Mutating a minibinder against a HicB-like antitoxin

The target was the HicB-like antitoxin of toxin-antitoxin system domain-containing protein.

Target sequence, possibly a single domain: MLKNIEVRLEIFQEGNFYVAVCPDLDVSSFGETLEEAKQSVQEALEAFFEECEIMGTLSIVLEEAGFMQQN

Starting binder: PPEREPVAEELLRVPLDSPRREERARLRERLREQLRANGVELDELTFARLFADFLRHIPAMSEEEKARVFAAARDDIRLAVRVALAVAAEQ

This is the structural model for those sequences.
Amino acid sequence: MLKNIEVRLEIFQEGNFYVAVCPDLDVSSFGETLEEAKQSVQEALEAFFEECEIMGTLSIVLEEAGFMQQN
Amino acid sequence: PPEREPVAEELLRVPLDSPRREERARLRERLREQLRANGVELDELTFARLFADFLRHIPAMSEEEKARVFAAARDDIRLAVRVALAVAAEQ
Repeated sequence: MLKNIEVRLEIFQEGNFYVAVCPDLDVSSFGETLEEAKQSVQEALEAFFEECEIMGTLSIVLEEAGFMQQN
Repeated sequence: PPEREPVAEELLRVPLDSPRREERARLRERLREQLRANGVELDELTFARLFADFLRHIPAMSEEEKARVFAAARDDIRLAVRVALAVAAEQ
């Protein structure tokens, strides 16, 4: 099943590294360049969402983090 | 403590059909096998958070810390698993 999940990133510079943070899920990563930090945090989020999807908990995790809204 | 300077705010589309999904599934199964072999039992949700947290912390480690973890994993997988669990428990 194909699905994309859109997340918000905040990117910071911390010394000689860039830190990419997804604050809604408390997932972060870093790299020596902005692009490396983004690629690293994307891989971490992919792994996290894949695990949640396999366990059947993805909807609950997303709702608790504020990604889904009820009308 | 080091100061963080804001650089950007972005939206990121995270795919669930990544080509690396099968590779990560194989890694996850190998990690489960090693945990079982070392007498570590985790429920599925705890394992999922540990695995994601473990992947997140490896990129954040210094090069010396990464080298120590990888060296421990090469020589003693049980030690590497204990280190990963200890790091996750401190969160």

All structures and binding effects described here were predicted by computation rather than measured.

The first variant carried the binder mutations R21E, R24M and F47M. In helix 1, R21 had formed a salt bridge with target E53, and R24 with target E46 and E50; F47 in helix 2 had packed against target E51. Predicted affinity decreased sharply. No reliable pose emerged, possibly because positive charge had been removed, and negative charge added, beside an acidic target helix.

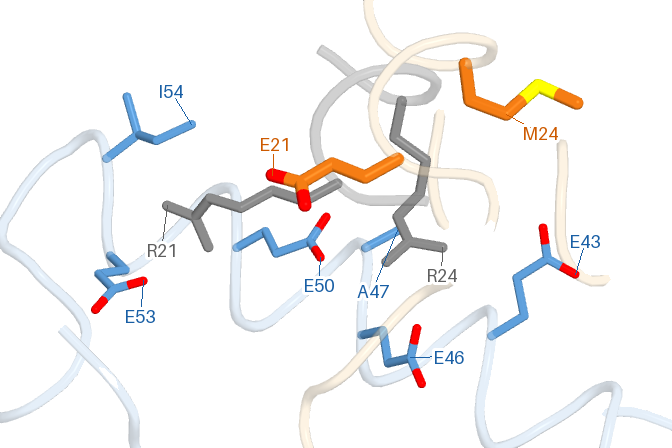
R21E and R24M, laid onto the earlier pose near target E46, E50 and E53, with old side chains gray, new ones orange and target residues blue. Throughout, dashed lines are the polar contacts of just the one model drawn; some don't hold up in repeat predictions, and the text doesn't count them.

R4H and E10D were tried on the starting design. Loop residue R4 had touched target F12 and V19 and paired with E14, while E10 in the binder's strand had paired with target K38. Predicted affinity was essentially unchanged. H4 only grazed the target, suggesting that the arginine was dispensable, and the shorter D10 kept the salt bridge.

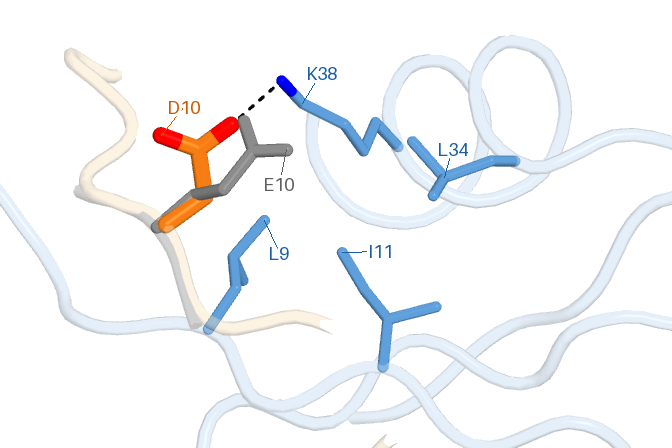
E10D near target L9, I11 and K38.

F47R and F51W changed helix 2, where the phenylalanines had rested on target E51 and A47, respectively. The pair was expected to leave affinity about the same. R47 formed a salt bridge with target E51 and reached M55, and W51 covered A47 and E51, so both large replacements seemed to fit without adding an advantage.

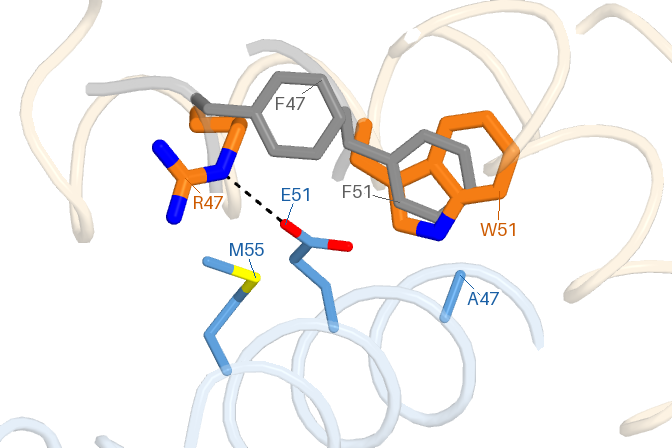
F47R and F51W near target A47, E51 and M55, with the old binder laid onto the new pose.

Next came P2M and R28K. P2 had scarcely reached target E14, and R28 in helix 1 had formed a salt bridge with target E51. The predicted stability of the complex held level. M2 packed against target E14, and K28 kept the bridge while hydrogen bonding to the backbone of A47. Either cation apparently served here.

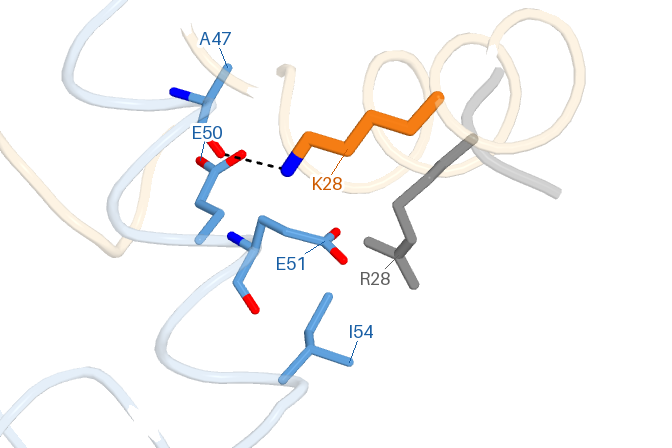
R28K near target A47, E50 and E51.

L16I was combined with R24A. L16, just past the binder's strand, had packed against target K3, I5 and F49, and R24 had bridged to target E46 and E50. This variant was predicted to destabilize the complex. As in the earlier variant lacking R24, the pose was uncertain. Lost charge pairing was a plausible cause, although isoleucine's branching might also have fitted poorly.

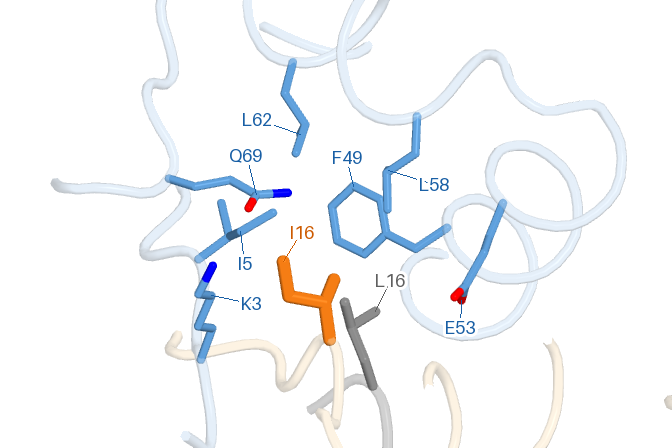
L16I near target K3, I5 and F49.

The starting design then received R4N, A8M and L12N. Besides R4's contacts around target E14, these involved strand residues A8, against target I11, and L12, against target L9 and Q42. Predicted affinity barely moved. N4 made little contact, M8 reached target L34, and N12 lost Q42. Positions 8 and 12 kept their backbone hydrogen bonds, which may have mattered more than their side chains.

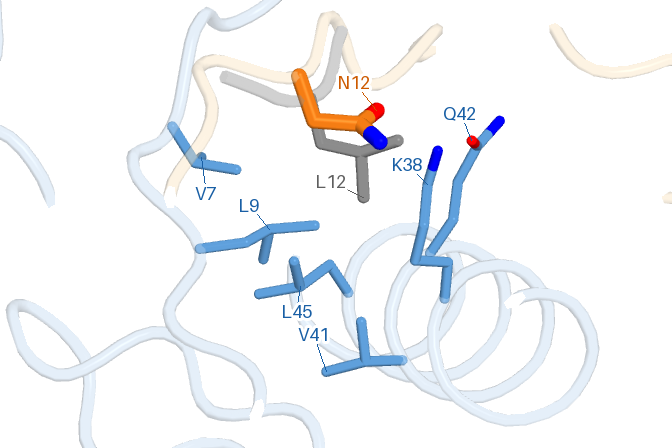
L12N near target V7, L9 and Q42.

Another variant joined A8I, P59R and K66N. A8 had lain against target I11, whereas P59 in helix 2 and K66 in helix 3 had no lasting target contact. No real change in affinity was predicted. I8 reached target L34, R59 paired with target E43, and N66 stayed clear. Binder V7 lost packing against target I11 and Y18, perhaps offsetting the gains.

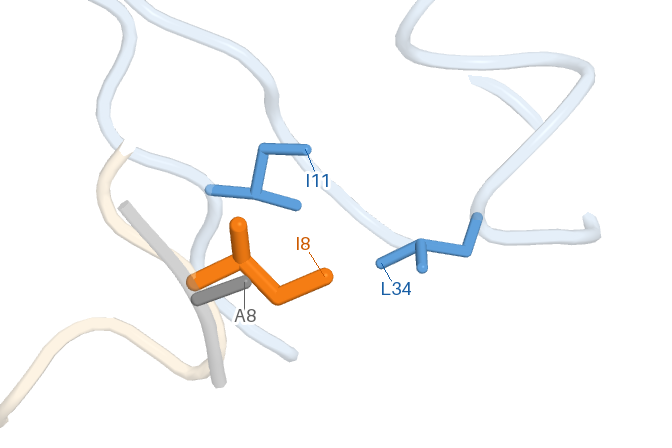
A8I near target I11 and L34.

L12I and F47W replaced side chains that had touched target L9 and Q42, and target E51, respectively. The modelled complex was about as stable as before. I12 added packing against target V7, and W47 hydrogen bonded to E51. Both substitutions were conservative and probably filled much the same roles.

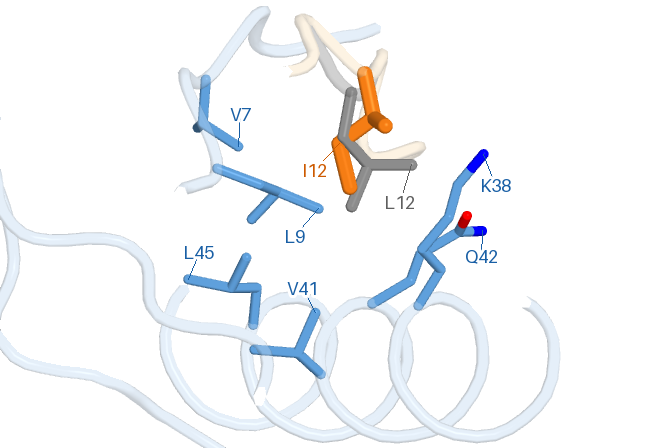
L12I near target V7, L9 and Q42.

E3R and E10L followed. E3 had only brushed target Q13 and E14, while E10 had paired with target K38. Predicted affinity again stayed level. R3 remained peripheral, and L10 kept its backbone bond to target L9 while packing against L9 and K38. Nonpolar contact seemed able to stand in for the salt bridge.

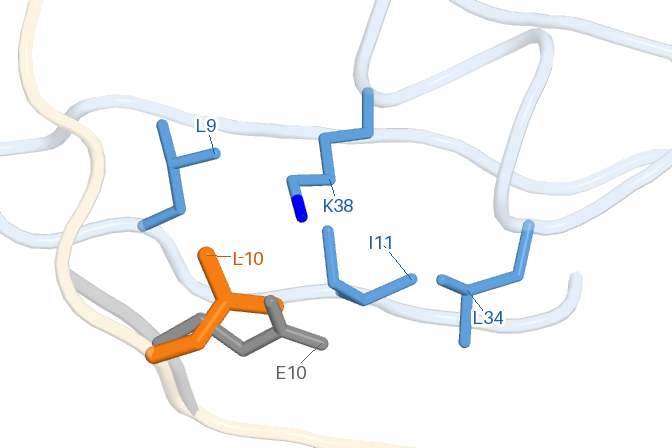
E10L near target L9, I11 and K38.

L11R and D53F were also made on the starting design. L11 in the strand had packed against target E6 and R8, and D53 in helix 2 had no steady partner. Predicted affinity increased greatly, and this became the best design so far. R11 still touched target E6, while F53 packed against target S29 and F30. Binder H57 gained a hydrogen bond to target S29, and binder R78 a salt bridge to target D26. The aromatic ring probably helped seat helix 2 on this target strand, though neither mutation was tested alone.

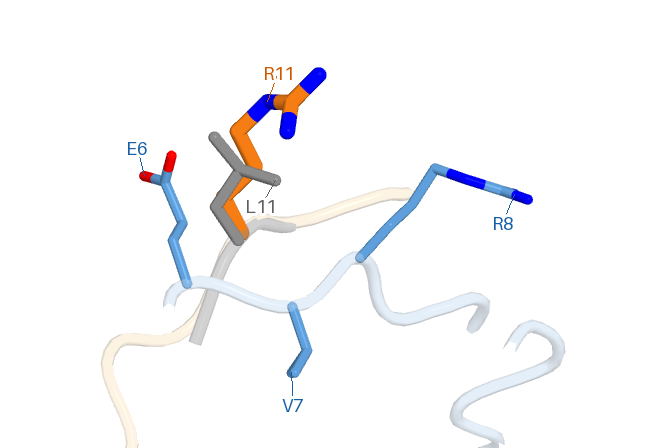
L11R near target E6, V7 and R8.

On that background, P15T and E44D altered the strand's end, which had touched target E46, and a helix 2 residue that had touched target M55. They were expected to have little effect on affinity. T15 hydrogen bonded to target N4 instead, and D44 retained M55, suggesting an even exchange of contacts.

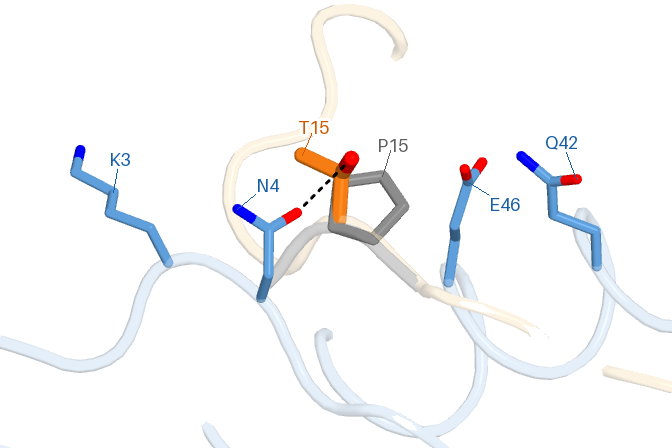
P15T near target N4 and E46.

E44V, R49P and F51V all fell in helix 2. E44 had touched target M55, and F51 target A47 and E51. R49 had hydrogen bonded to the backbone of target L25 and D26 and packed against F48. The variant was predicted to destabilize the complex severely. V44 shifted to target E51, P49 touched V27 and S28 without arginine's hydrogen bonds, and V51 lost contact. Proline may have distorted the helix, compounding the loss of aromatic packing.

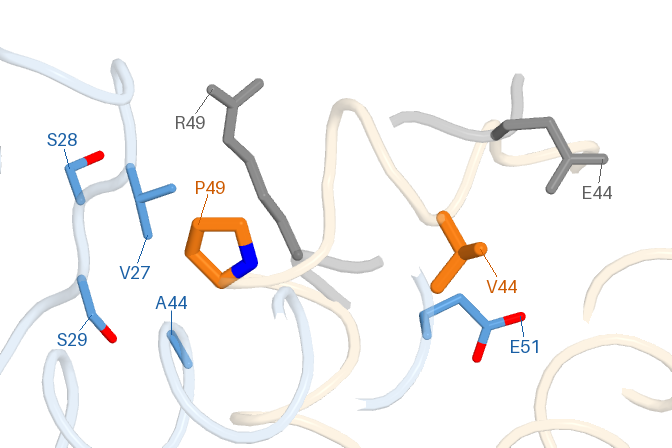
R49P and E44V near target V27, S28 and E51, with the old binder laid onto the new pose.

E5R, A52G and V81H were introduced together. E5 had made a backbone bond with target Q13, A52 in helix 2 had packed against target A44 and F48, and V81 in helix 4 had hardly reached target S28. The combination was expected to enhance affinity and was carried forward as the best design so far. R5 kept the backbone bond, G52 made little contact, H81 hydrogen bonded to target S28, and binder L85 gained packing against target E14. The histidine's bond, or added positive charge near an acidic target, could have helped, but their contributions were not separated.

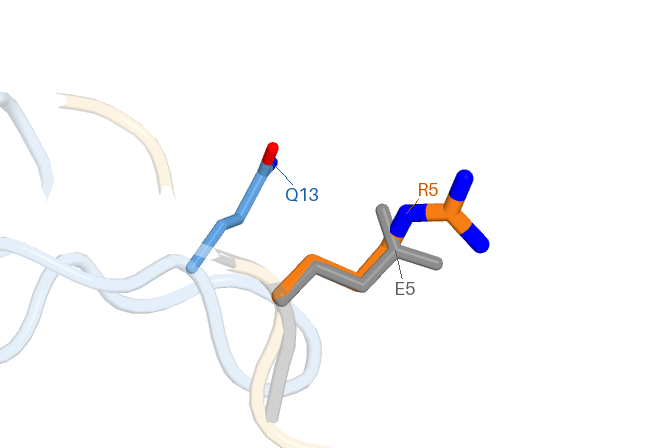
E5R beside target Q13.

P2H and L12Y were tested on this design, in which P2 had rested on target E14 and L12 on target L9 and Q42. Predicted affinity decreased. H2 largely lost its contact, while Y12 added packing against target V7 and a hydrogen bond to E46. These contacts did not readily explain the decline; since asparagine and isoleucine had been tolerated, tyrosine may have been too bulky.

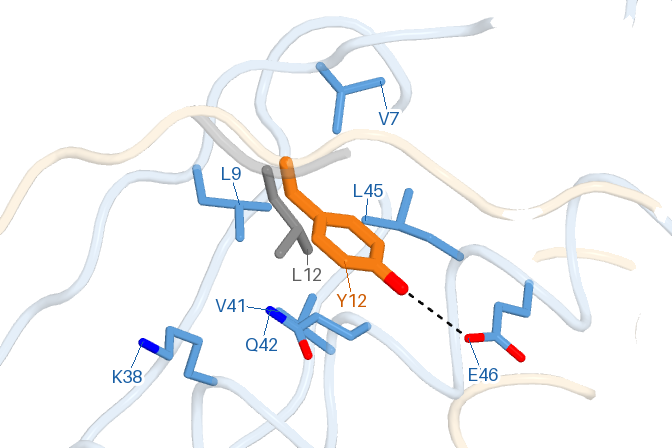
L12Y near target V7, L9, Q42 and E46.

L16F, H57A and L85R changed separate parts of the best design so far. L16 had packed against target L2, K3, I5 and F49, H57 had hydrogen bonded to target S29 and F30, and L85 had packed against target E14, F17, V19 and F30. The mutations were expected to reduce affinity. F16 reached target L58 and L62, but A57 lost contact, and R85 lost F17 while pairing with E14. A weaker hold around target F30 may have outweighed the additions.

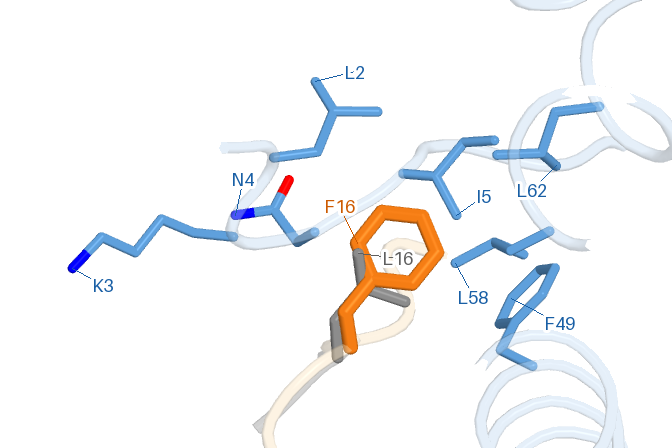
L16F near target I5, F49, L58 and L62.

R13P, A48E and A89S were applied to the same parent. R13 had skimmed target N4, I5 and E6, A48 in helix 2 had packed against target F48 and E51, and A89 had just reached target F17. Predicted affinity decreased steeply. P13 remained marginal and S89 packed against F17, while E48 lost target F48 and sat close to the like charge of E51. Repulsion was a likely contributor, and proline may also have strained the binder's strand.

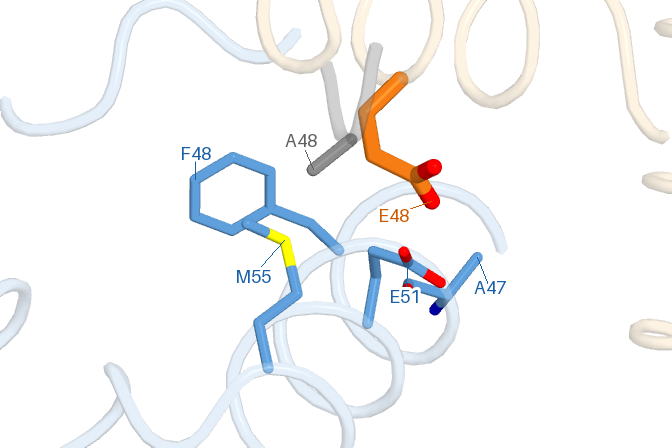
A48E near target F48, E51 and M55.

The best design overall carried E5R, L11R, A52G, D53F and V81H. It had a confidently modelled interface and was predicted to stabilize the complex far more than the starting design.

Final binder: PPERRPVAEERLRVPLDSPRREERARLRERLREQLRANGVELDELTFARLFGFFLRHIPAMSEEEKARVFAAARDDIRLAHRVALAVAAEQ

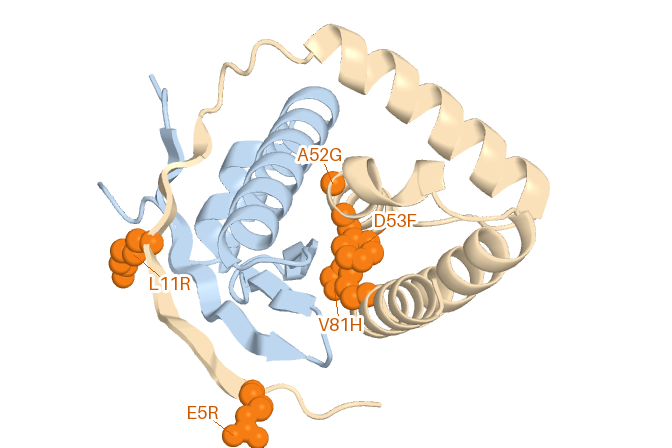
The final complex, with the target pale blue, the binder pale orange and side chains differing from the start as orange spheres.

The predictions favored a binder strand paired through its backbone with target I5 to Q13, with nonpolar packing from binder V7, V14 and L16 and a medium-sized side chain at position 12. Binder positions 4, 8, 10 and 47 accepted varied residues. Facing the acidic helix around target E50 and E51, the predictions favored keeping positive charges at binder 21, 24 and 28, a small uncharged residue at 48 and an aromatic at 51. Around target L25 to F30, they favored binder R49 and histidines at 57 and 81 for hydrogen bonding, with F53 and L85 for packing. Because mutations came in groups, these individual preferences remained inferences. The changes to avoid, by the same predictions, were new acids near the target's glutamates, loss of binder R24, and prolines within the binder's strand or the middle of helix 2.